# Reading a nanobody's interface with a Rhodococcus DUF2384 protein

The target is a DUF2384 domain-containing protein from Rhodococcus, possibly a single domain of it. The site is mostly helical and includes the N-terminal helix and a surface formed later in the chain.

Target sequence: MTESANSYSDIVSFKEELHQMFSWVSDTEAANLLYPNHSDAELRLESLRGEGALIRLPRGLNWEYPRFQFDLAAGAVIPIAAHANVDLKAETDPWGALAWWETPIRIAGAQTPLELLARGQLTTRLVDNLTAMRRQAM

Starting nanobody: QVQLVEYGGGSVQAGGYLRLSCVASGSTSGIGFMGWYRQAPGKERELVASIIFEAFTRYADSVKGRFTISRDNAKNTVYLQMNSLKPEDTAVYYCAAADLSDDDYQYWGQGTQVTVSS

Structure prediction before any mutation:
């Protein structure tokens, strides 16, 4: 073991564990969910992603998207999730955004933003307060 | 470019306590990972504790329940509270930091000596 081998495995191990905390859909699945019956569904998904509203990670030559961001019944992006992802700069920092969604909130009884989202209790006010706290470095 | 400086090392008796701090300066806005490593003479550097943002913490088994890592993003500072110190904790303690886009720590401090006497 060299100096950097242990530190490399710490960061990589964290990313692997964080990835496992989410369920994922492929870019094709996400496109078909949001834009059913559109021949250009994947182009529409890419345009939407470019607005910063969605987290994604590389999956080989393609992409995968956290499932929680979508209202499967409505076939739409969940608005408060989109709002948070923009504030988190999910387009350029997808790992930071994922970590935020799983970070326990002390003032909410150690519930995570993802748990609050699932219970319908994640508000724009809470998102803005939490993301402002993250941005105060520098 | 980020610079890390450790403070708070010293000599204590077994059972004592110390609090280390690590102050980051420079282009710190992208730093997501911070941690403490230690290296005793003749041994490999090992993880002591790490913190991602202000909430995800990890500890080496040998320090769990005795050491606590915390982070103050407003001050760009990470802390290591070391309680119930043992002679086995004697080492040079290094602060480390990385951007979340990285798979390894990019920035390291110069180290601070902790010596625990029996």
């Amino acid at each position: 073991m060299t100096e950097s081998a242990n530190s490399y495995s710490d960061i990589v191990s964290f990313k692997e564990e964080l990835h496992q905390m989410f369920s994922w859909v492929s870019d094709t699945e996400a496109a078909n969910l949001l834009y059913p019956n559109h021949s250009d569904a994947e182009l529409r998904l890419e345009s939407l992603r470019g607005e910063g509203a969605l987290i994604r990670l590389p999956r080989g030559l393609n992409w995968e998207y956290p499932r929680f961001q979508f209202d499967l019944a409505a076939g739409a992006v969940i608005p408060i999730a989109a709002h948070a992802n923009v504030d988190l700069k999910a387009e350029t920092d997808p790992w930071g955004a994922l970590a935020w969604w799983e970070t326990p909130i002390r003032i909410a009884g150690a519930q995570t933003p993802l748990e609050l989202l699932a219970r319908g209790q994640l508000t724009t006010r809470l998102v803005d307060n939490l993301t402002a706290m993250r941005r105060q470095a520098m | 470019q980020v610079q890390l400086v450790e403070y708070g090392g010293g000599s204590v008796q077994a059972g004592g306590y110390l609090r280390l701090s690590c102050v980051a300066s420079g282009s710190t806005s992208g730093i997501g990972f911070m941690g403490w490593y230690r290296q005793a003479p003749g041994k490999e550097r090992e993880l002591v504790a790490s913190i991602i943002f202000e909430a995800f913490t990890r500890y080496a088994d040998s320090v769990k329940g005795r050491f606590t890592i915390s982070r103050d993003n407003a001050k760009n500072t990470v802390y290591l509270q070391m309680n119930s110190l043992k002679p086995e904790d004697t080492a040079v303690y290094y602060c480390a930091a990385a951007d979340l886009s990285d798979d390894d720590y990019q920035y390291w401090g110069q180290g601070t000596q902790v010596t625990v006497s029996s």

Every structure and binding effect here comes from computation, not measurement. Numbering runs sequentially along each chain rather than by an antibody scheme. Mutated residues are always the binder's, and the residues they touch are the target's. Each mutant is built on and compared with the reference, the best design so far.

## Isoleucine in place of Leu100, alanine in place of Asp102

Q: In CDR3, Leu100 rests on target Trp95, and both it and Asp102 hydrogen-bond to Lys15 through their backbones. What do isoleucine and alanine do here?

A: The mutant ranks better and becomes the reference. The same contacts persist, so they explain neither the gain nor which mutation supplies it.

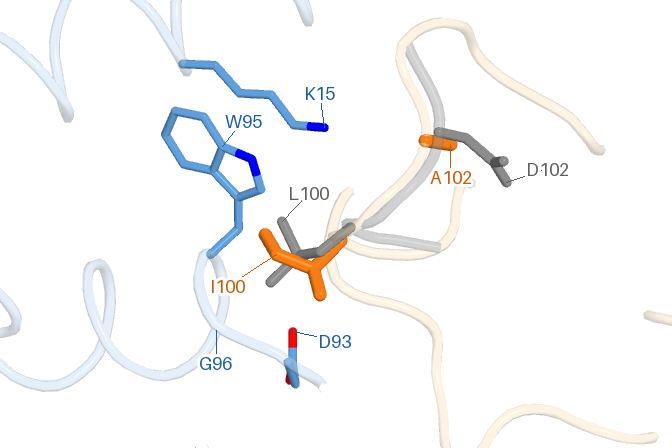
Isoleucine at 100 and alanine at 102 near target Lys15 and Trp95, with old side chains gray, new ones orange and target residues blue. In every panel, a dashed line is a polar contact in that particular model; the discussion ignores those that don't recur across predictions.

## Leucine in place of Ile52, tyrosine in place of Ile100

Q: Ile52 of CDR2 lies against target Phe14, and Ile100 against Trp95. How does a leucine and tyrosine pair compare?

A: It ranks about the same, so the reference stays. Leu52 keeps Phe14, which binder Ser50 now also touches, and Tyr100 spreads over Asp93, Trp95 and Gly96. CDR2 loses contacts with Gly96, Ala99 and Thr103, perhaps canceling those gains.

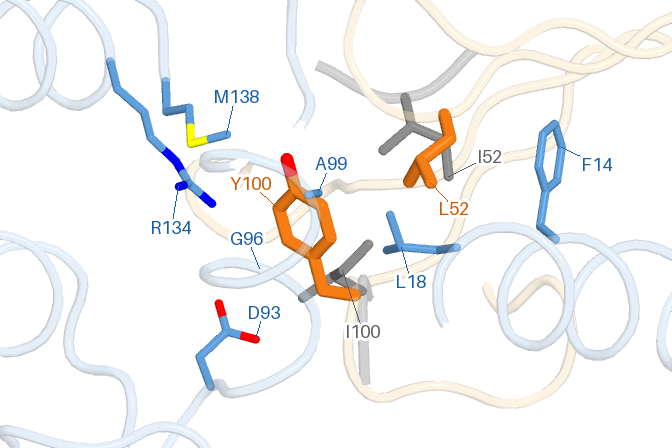
Leucine at 52 and tyrosine at 100, with target Phe14, Leu18, Asp93 and Gly96.

## Tyrosine in place of Ile100

Q: What if tyrosine alone takes over Ile100's position on target Trp95?

A: Predicted binding is essentially unchanged, and the mutation is set aside. Tyr100 meets Thr92 and Asp93 and hydrogen-bonds to the Thr92 backbone, but leaves Trp95. Hydrogen bonds from binder Ser101 to Lys15 and binder Asp104 to Ser7 also disappear, suggesting an even trade.

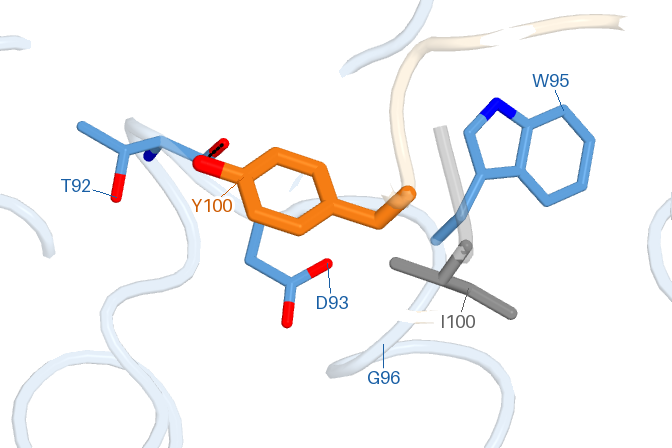
Tyrosine in place of Ile100 beside target Thr92, Asp93 and Trp95.

## Glutamate, valine, asparagine and tyrosine at 53, 56, 100 and 102

Q: In CDR2, Phe53 touches target Gly96, Ala99 and Arg134, while Phe56 touches Phe14, Ala99, Glu102 and Thr103. Ile100 meets Trp95 and, like Ala102, bonds to Lys15 through its backbone. What follows from glutamate in place of Phe53, valine in place of Phe56, asparagine in place of Ile100 and tyrosine in place of Ala102?

A: The mutant ranks far worse and is dropped. It cannot be placed reliably on the target, so its contacts are unknown. Removing so much hydrophobic surface is a plausible cause, though no single mutation can be blamed.

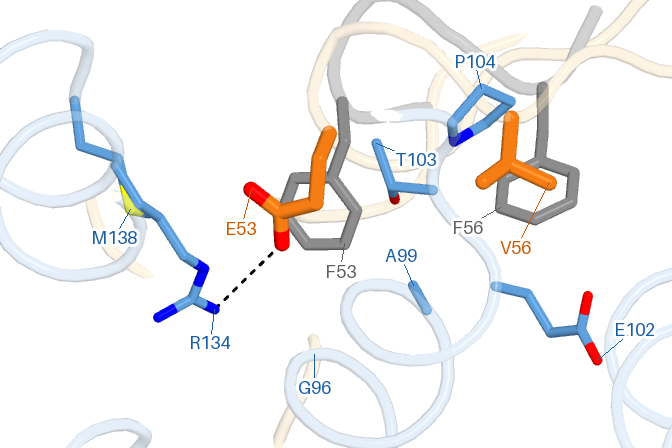
Glutamate at 53 and valine at 56, with target Ala99, Glu102, Thr103 and Arg134.

## Tryptophan in place of Ile31, glutamate in place of Phe53

Q: Ile31 of CDR1 only grazes target Met138, and Phe53 covers Gly96, Ala99 and Arg134. How do tryptophan and glutamate fare?

A: The pair is computed to be unfavorable and is not kept. Glu53 forms a salt bridge with Arg134, but Trp31 finds no lasting partner, and CDR2 loses packing on Ala99 and Thr103. The charge pair may not repay the lost nonpolar contact.

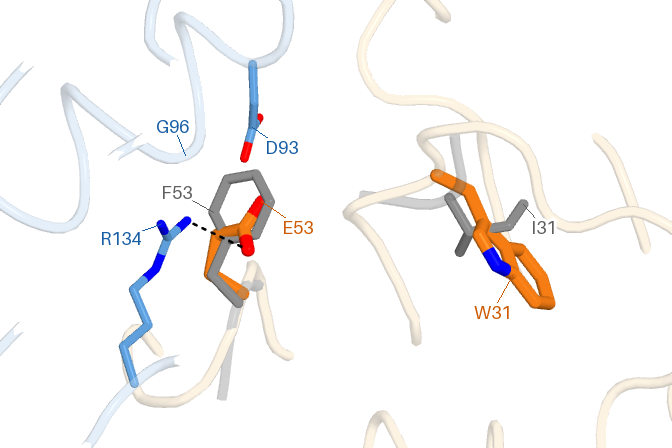
Tryptophan at 31 and glutamate at 53, with target Asp93, Gly96 and Arg134 and the old binder overlaid on the new pose.

## Leucine, tryptophan, alanine and arginine at 53, 56, 58 and 101

Q: Arg58 of CDR2 forms salt bridges with target Asp10 and Glu17 and hydrogen-bonds to Ser13. Phe53 and Phe56 share Ala99, and the Ser101 backbone bonds to Lys15. What about leucine in place of Phe53, tryptophan in place of Phe56, alanine in place of Arg58 and arginine in place of Ser101?

A: This set is predicted to diminish binding greatly, and the reference stands. Leu53 touches Ala99, Trp56 touches Phe14 and Met21, and Arg101 keeps the backbone bond. Ala58 holds nothing steadily, so the missing salt bridges are a likely contributor.

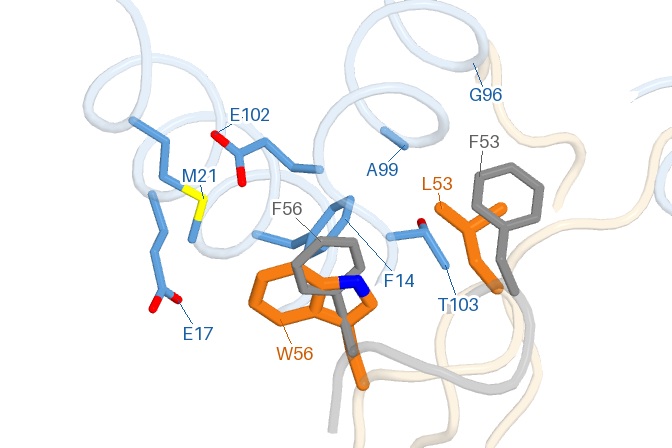
Leucine at 53 and tryptophan at 56, with target Phe14, Met21 and Ala99.

## Threonine, tyrosine, glycine and alanine at 29, 53, 58 and 101

Q: Ser29 of CDR1 brushes target Met138, while Phe53 lies on Ala99, Arg58 pairs with the two acids and Ser101 bonds to Lys15. What happens with threonine in place of Ser29, tyrosine in place of Phe53, glycine in place of Arg58 and alanine in place of Ser101?

A: The mutant underperforms in silico and is discarded. Tyr53 gains a hydrogen bond to Asp93, but Thr29 and Gly58 make no stable contact, Ala101 hardly reaches Lys15, and binder Ile100 leaves Trp95. Losing the arginine is again a suspect, though not isolated.

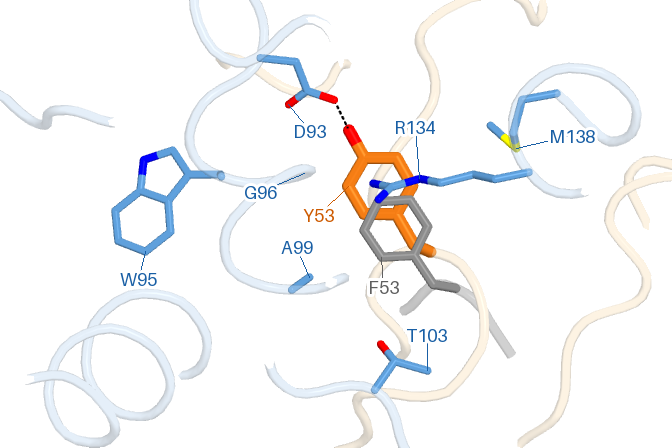
Tyrosine in place of Phe53 near target Asp93, Gly96 and Arg134.

## Aspartate in place of Ala102

Q: Ala102 bonds to target Lys15 through its backbone. Does restoring aspartate matter?

A: The ranking hardly moves, and alanine stays. The bond survives, as expected of a main-chain contact. This suggests that Ile100 supplies the first mutant's gain.

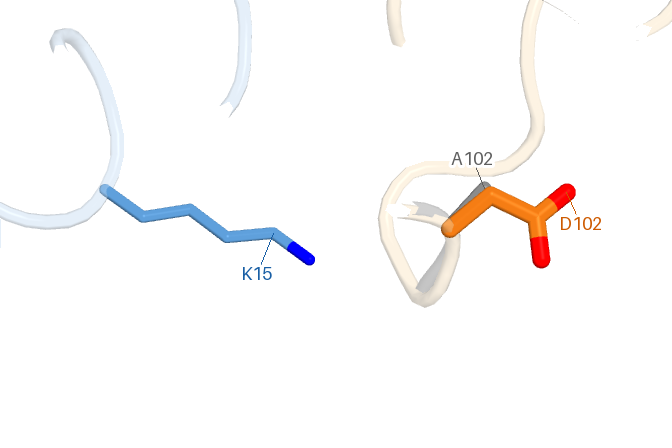
Aspartate in place of Ala102 beside target Lys15.

## Leucine in place of Ile52

Q: Ile52 leans on target Phe14. What does its isomer do alone?

A: It is a comparable predicted binder, so isoleucine remains. Leu52 also meets Phe14, and the two aliphatic shapes seem interchangeable in this setting.

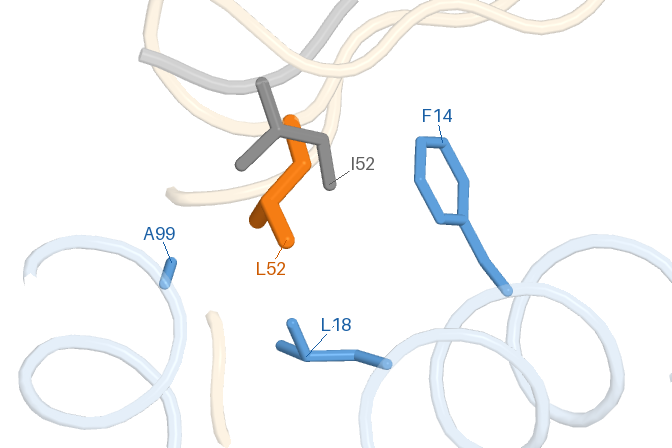
Leucine in place of Ile52, with target Phe14, Leu18 and Ala99.

## Glutamine in place of Asp103

Q: Asp103 of CDR3 touches target Val12 and forms a salt bridge with Lys15. What does a neutral amide change?

A: The mutant performs about equally in silico and is not adopted. Gln103 only skims Ile11, Val12 and Lys15. The salt bridge apparently adds little, perhaps because water competes for both charges.

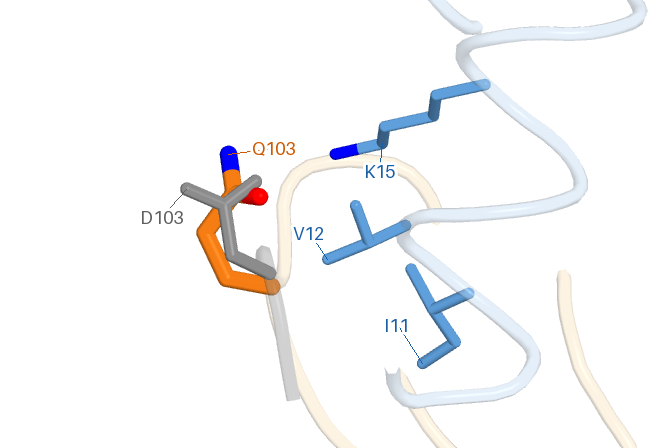
Glutamine in place of Asp103 near target Ile11, Val12 and Lys15.

## Isoleucine, arginine, tyrosine and glutamate at 53, 55, 100 and 104

Q: Phe53 covers target Gly96, Ala99 and Arg134, Ala55 touches Thr103, Ile100 touches Trp95, and Asp104 hydrogen-bonds to Ser7 and the Tyr8 backbone. What comes of isoleucine in place of Phe53, arginine in place of Ala55, tyrosine in place of Ile100 and glutamate in place of Asp104?

A: Together they are predicted to boost binding, and all four enter the reference. Ile53 meets Ala99 and Glu102. Arg55 forms a salt bridge with Glu102, bonds to its backbone and rests on Pro104. Tyr100 covers Trp95, Gly96 and Ala99, while Glu104 hydrogen-bonds to Ser4.

Since tyrosine alone is neutral, the gain may come from the new charge pair, or from the ring occupying surface that Phe53 vacates. The mutant cannot separate these effects.

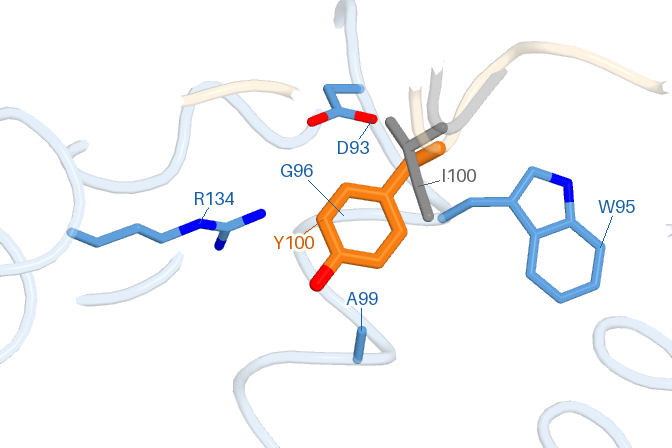
Tyrosine in place of Ile100, with target Trp95, Gly96 and Ala99.

## Histidine in place of Arg58, aspartate in place of Tyr100

Q: Arg58 bridges target Asp10 and Glu17, and Tyr100 lies across Trp95, Gly96 and Ala99. How do histidine and aspartate compare?

A: The result is a far poorer predicted binder and is dropped. The pose shifts, and His58 touches Phe14 and hydrogen-bonds to Glu17 without either salt bridge. Asp100 bonds to the Trp95 and Gly96 backbones but sits close to Asp93. Lost attraction and new repulsion may both contribute.

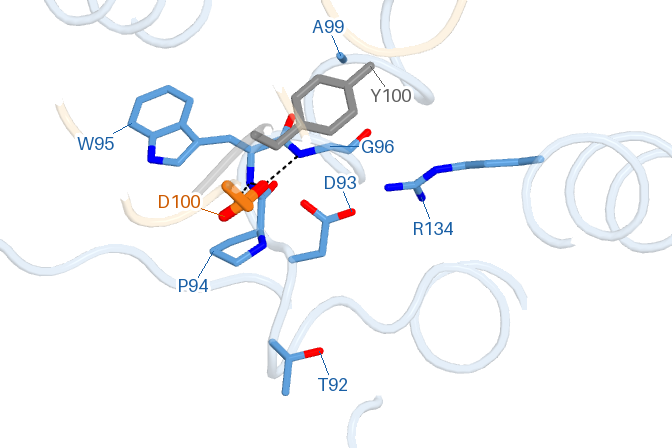
Aspartate in place of Tyr100 near target Asp93, Trp95 and Gly96.

## Leucine in place of Ile52, beside Ile53

Q: Ile52 still touches target Phe14, but its neighbors have changed. What does leucine do now?

A: It outperforms the reference in silico and is carried forward. Leu52 reaches Leu18 as well as Phe14, while binder Ile53 moves from Ala99 to Thr103. The altered surroundings probably let a previously neutral mutation extend the hydrophobic contact.

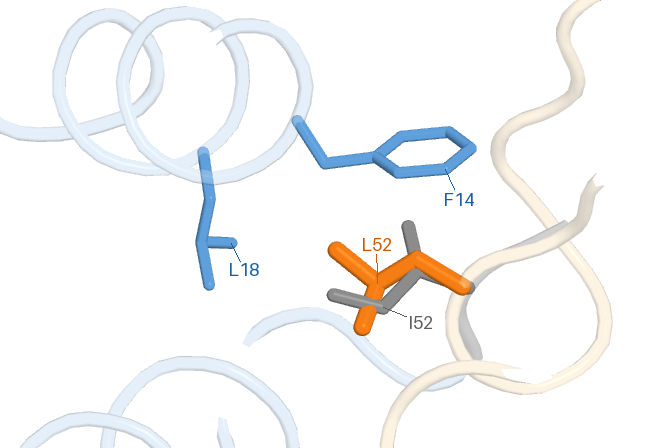
Leucine in place of Ile52 beside target Phe14 and Leu18.

## Glutamine in place of Ser50, histidine in place of Tyr105

Q: Ser50 of CDR2 and Tyr105 of CDR3 both hydrogen-bond to target Asp10. The serine also touches Phe14, and the tyrosine Ser7 and Ile11. What do glutamine and histidine bring?

A: They are computed to be strongly unfavorable and are not kept. No dependable complex emerges. Glutamine may crowd the helix, or histidine may fall short of Asp10, but neither is tested alone.

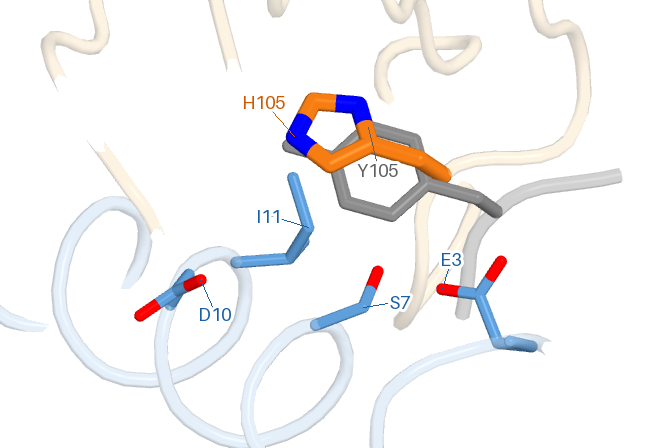
Histidine in place of Tyr105, with target Ser7, Asp10 and Ile11.

## Phenylalanine in place of Ile53

Q: Ile53 rests on target Thr103. What happens when the original phenylalanine returns?

A: The mutant ranks far worse, so isoleucine stays. Phe53 settles on Ala99, while binder Leu52 loses Leu18 and binder Phe56 loses Glu17. Earlier references accommodate this ring, so the cost probably depends on its neighbors, perhaps through competition with binder Tyr100 for Ala99.

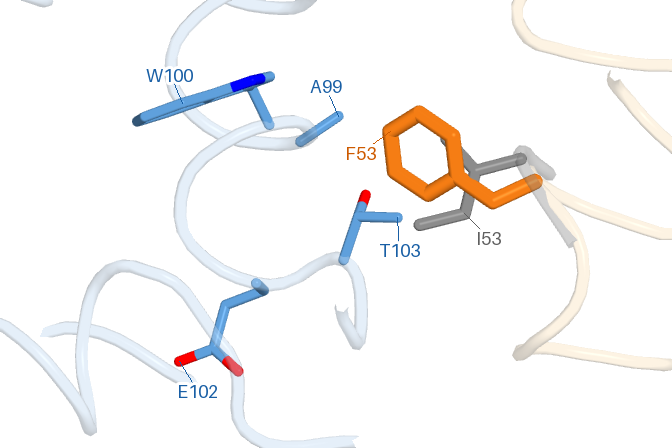
Phenylalanine in place of Ile53 near target Ala99, Glu102 and Thr103.

## Aspartate in place of Ala102, with Tyr100 present

Q: Ala102 still makes its backbone bond to target Lys15. How does aspartate fare in this reference?

A: The mutation is computed to be neutral, and alanine remains. The bond persists amid some rearranged contacts along the target helix, again suggesting that this side chain matters little.

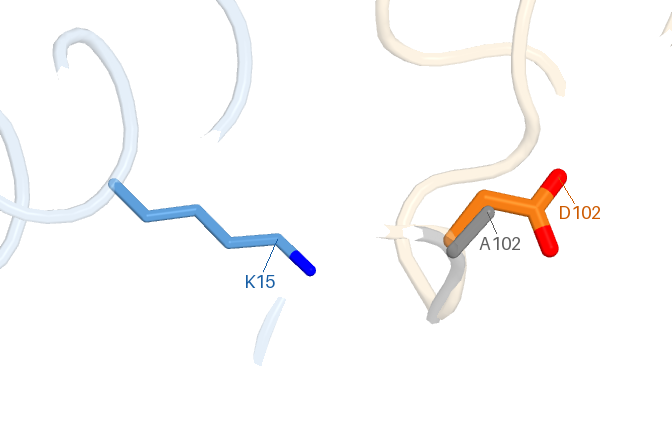
Aspartate in place of Ala102 next to target Lys15.

## The resulting design and its interface

The best design ranks far better than the start, and its predicted interface is confident. It carries Leu52, Ile53, Arg55, Tyr100, Ala102 and Glu104.

Its sequence: QVQLVEYGGGSVQAGGYLRLSCVASGSTSGIGFMGWYRQAPGKERELVASILIERFTRYADSVKGRFTISRDNAKNTVYLQMNSLKPEDTAVYYCAAADYSADEYQYWGQGTQVTVSS

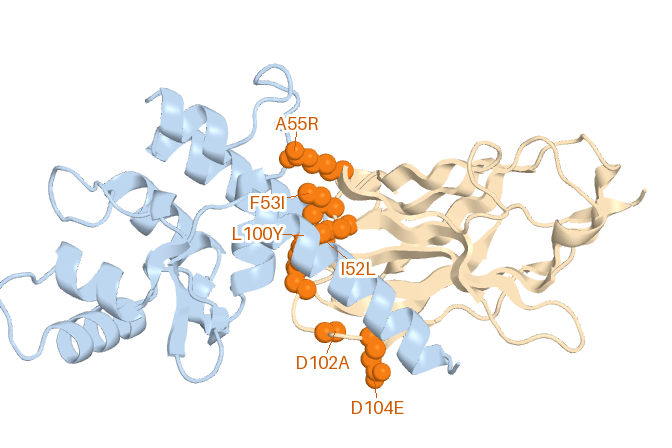
The whole complex, with the target pale blue, the binder pale orange and side chains that differ from the start as orange spheres.

Along the target's N-terminal helix, the predictions favor hydrophobic cover for Ile11, Phe14 and Leu18, supplied by binder Phe33, Leu52 and Phe56. The acids beside that patch suit polar partners: the hydroxyls of binder Ser50 and Tyr105 for target Asp10, and binder Arg58 for target Glu17. Every mutant replacing one of those three ranks lower, though always alongside other mutations.

On the second surface, the predictions favor a combination: a compact aliphatic residue at binder position 53, arginine at 55 facing target Glu102, and tyrosine at 100 over target Trp95, Gly96 and Ala99. Binder positions 102 and 103 tolerate the alternatives tried.

The predictions disfavor stripping hydrophobic surface from CDR2, returning phenylalanine to position 53 among these neighbors and, less certainly, placing an acid near target Asp93. They also favor retesting a neutral mutation once the residues around it have changed.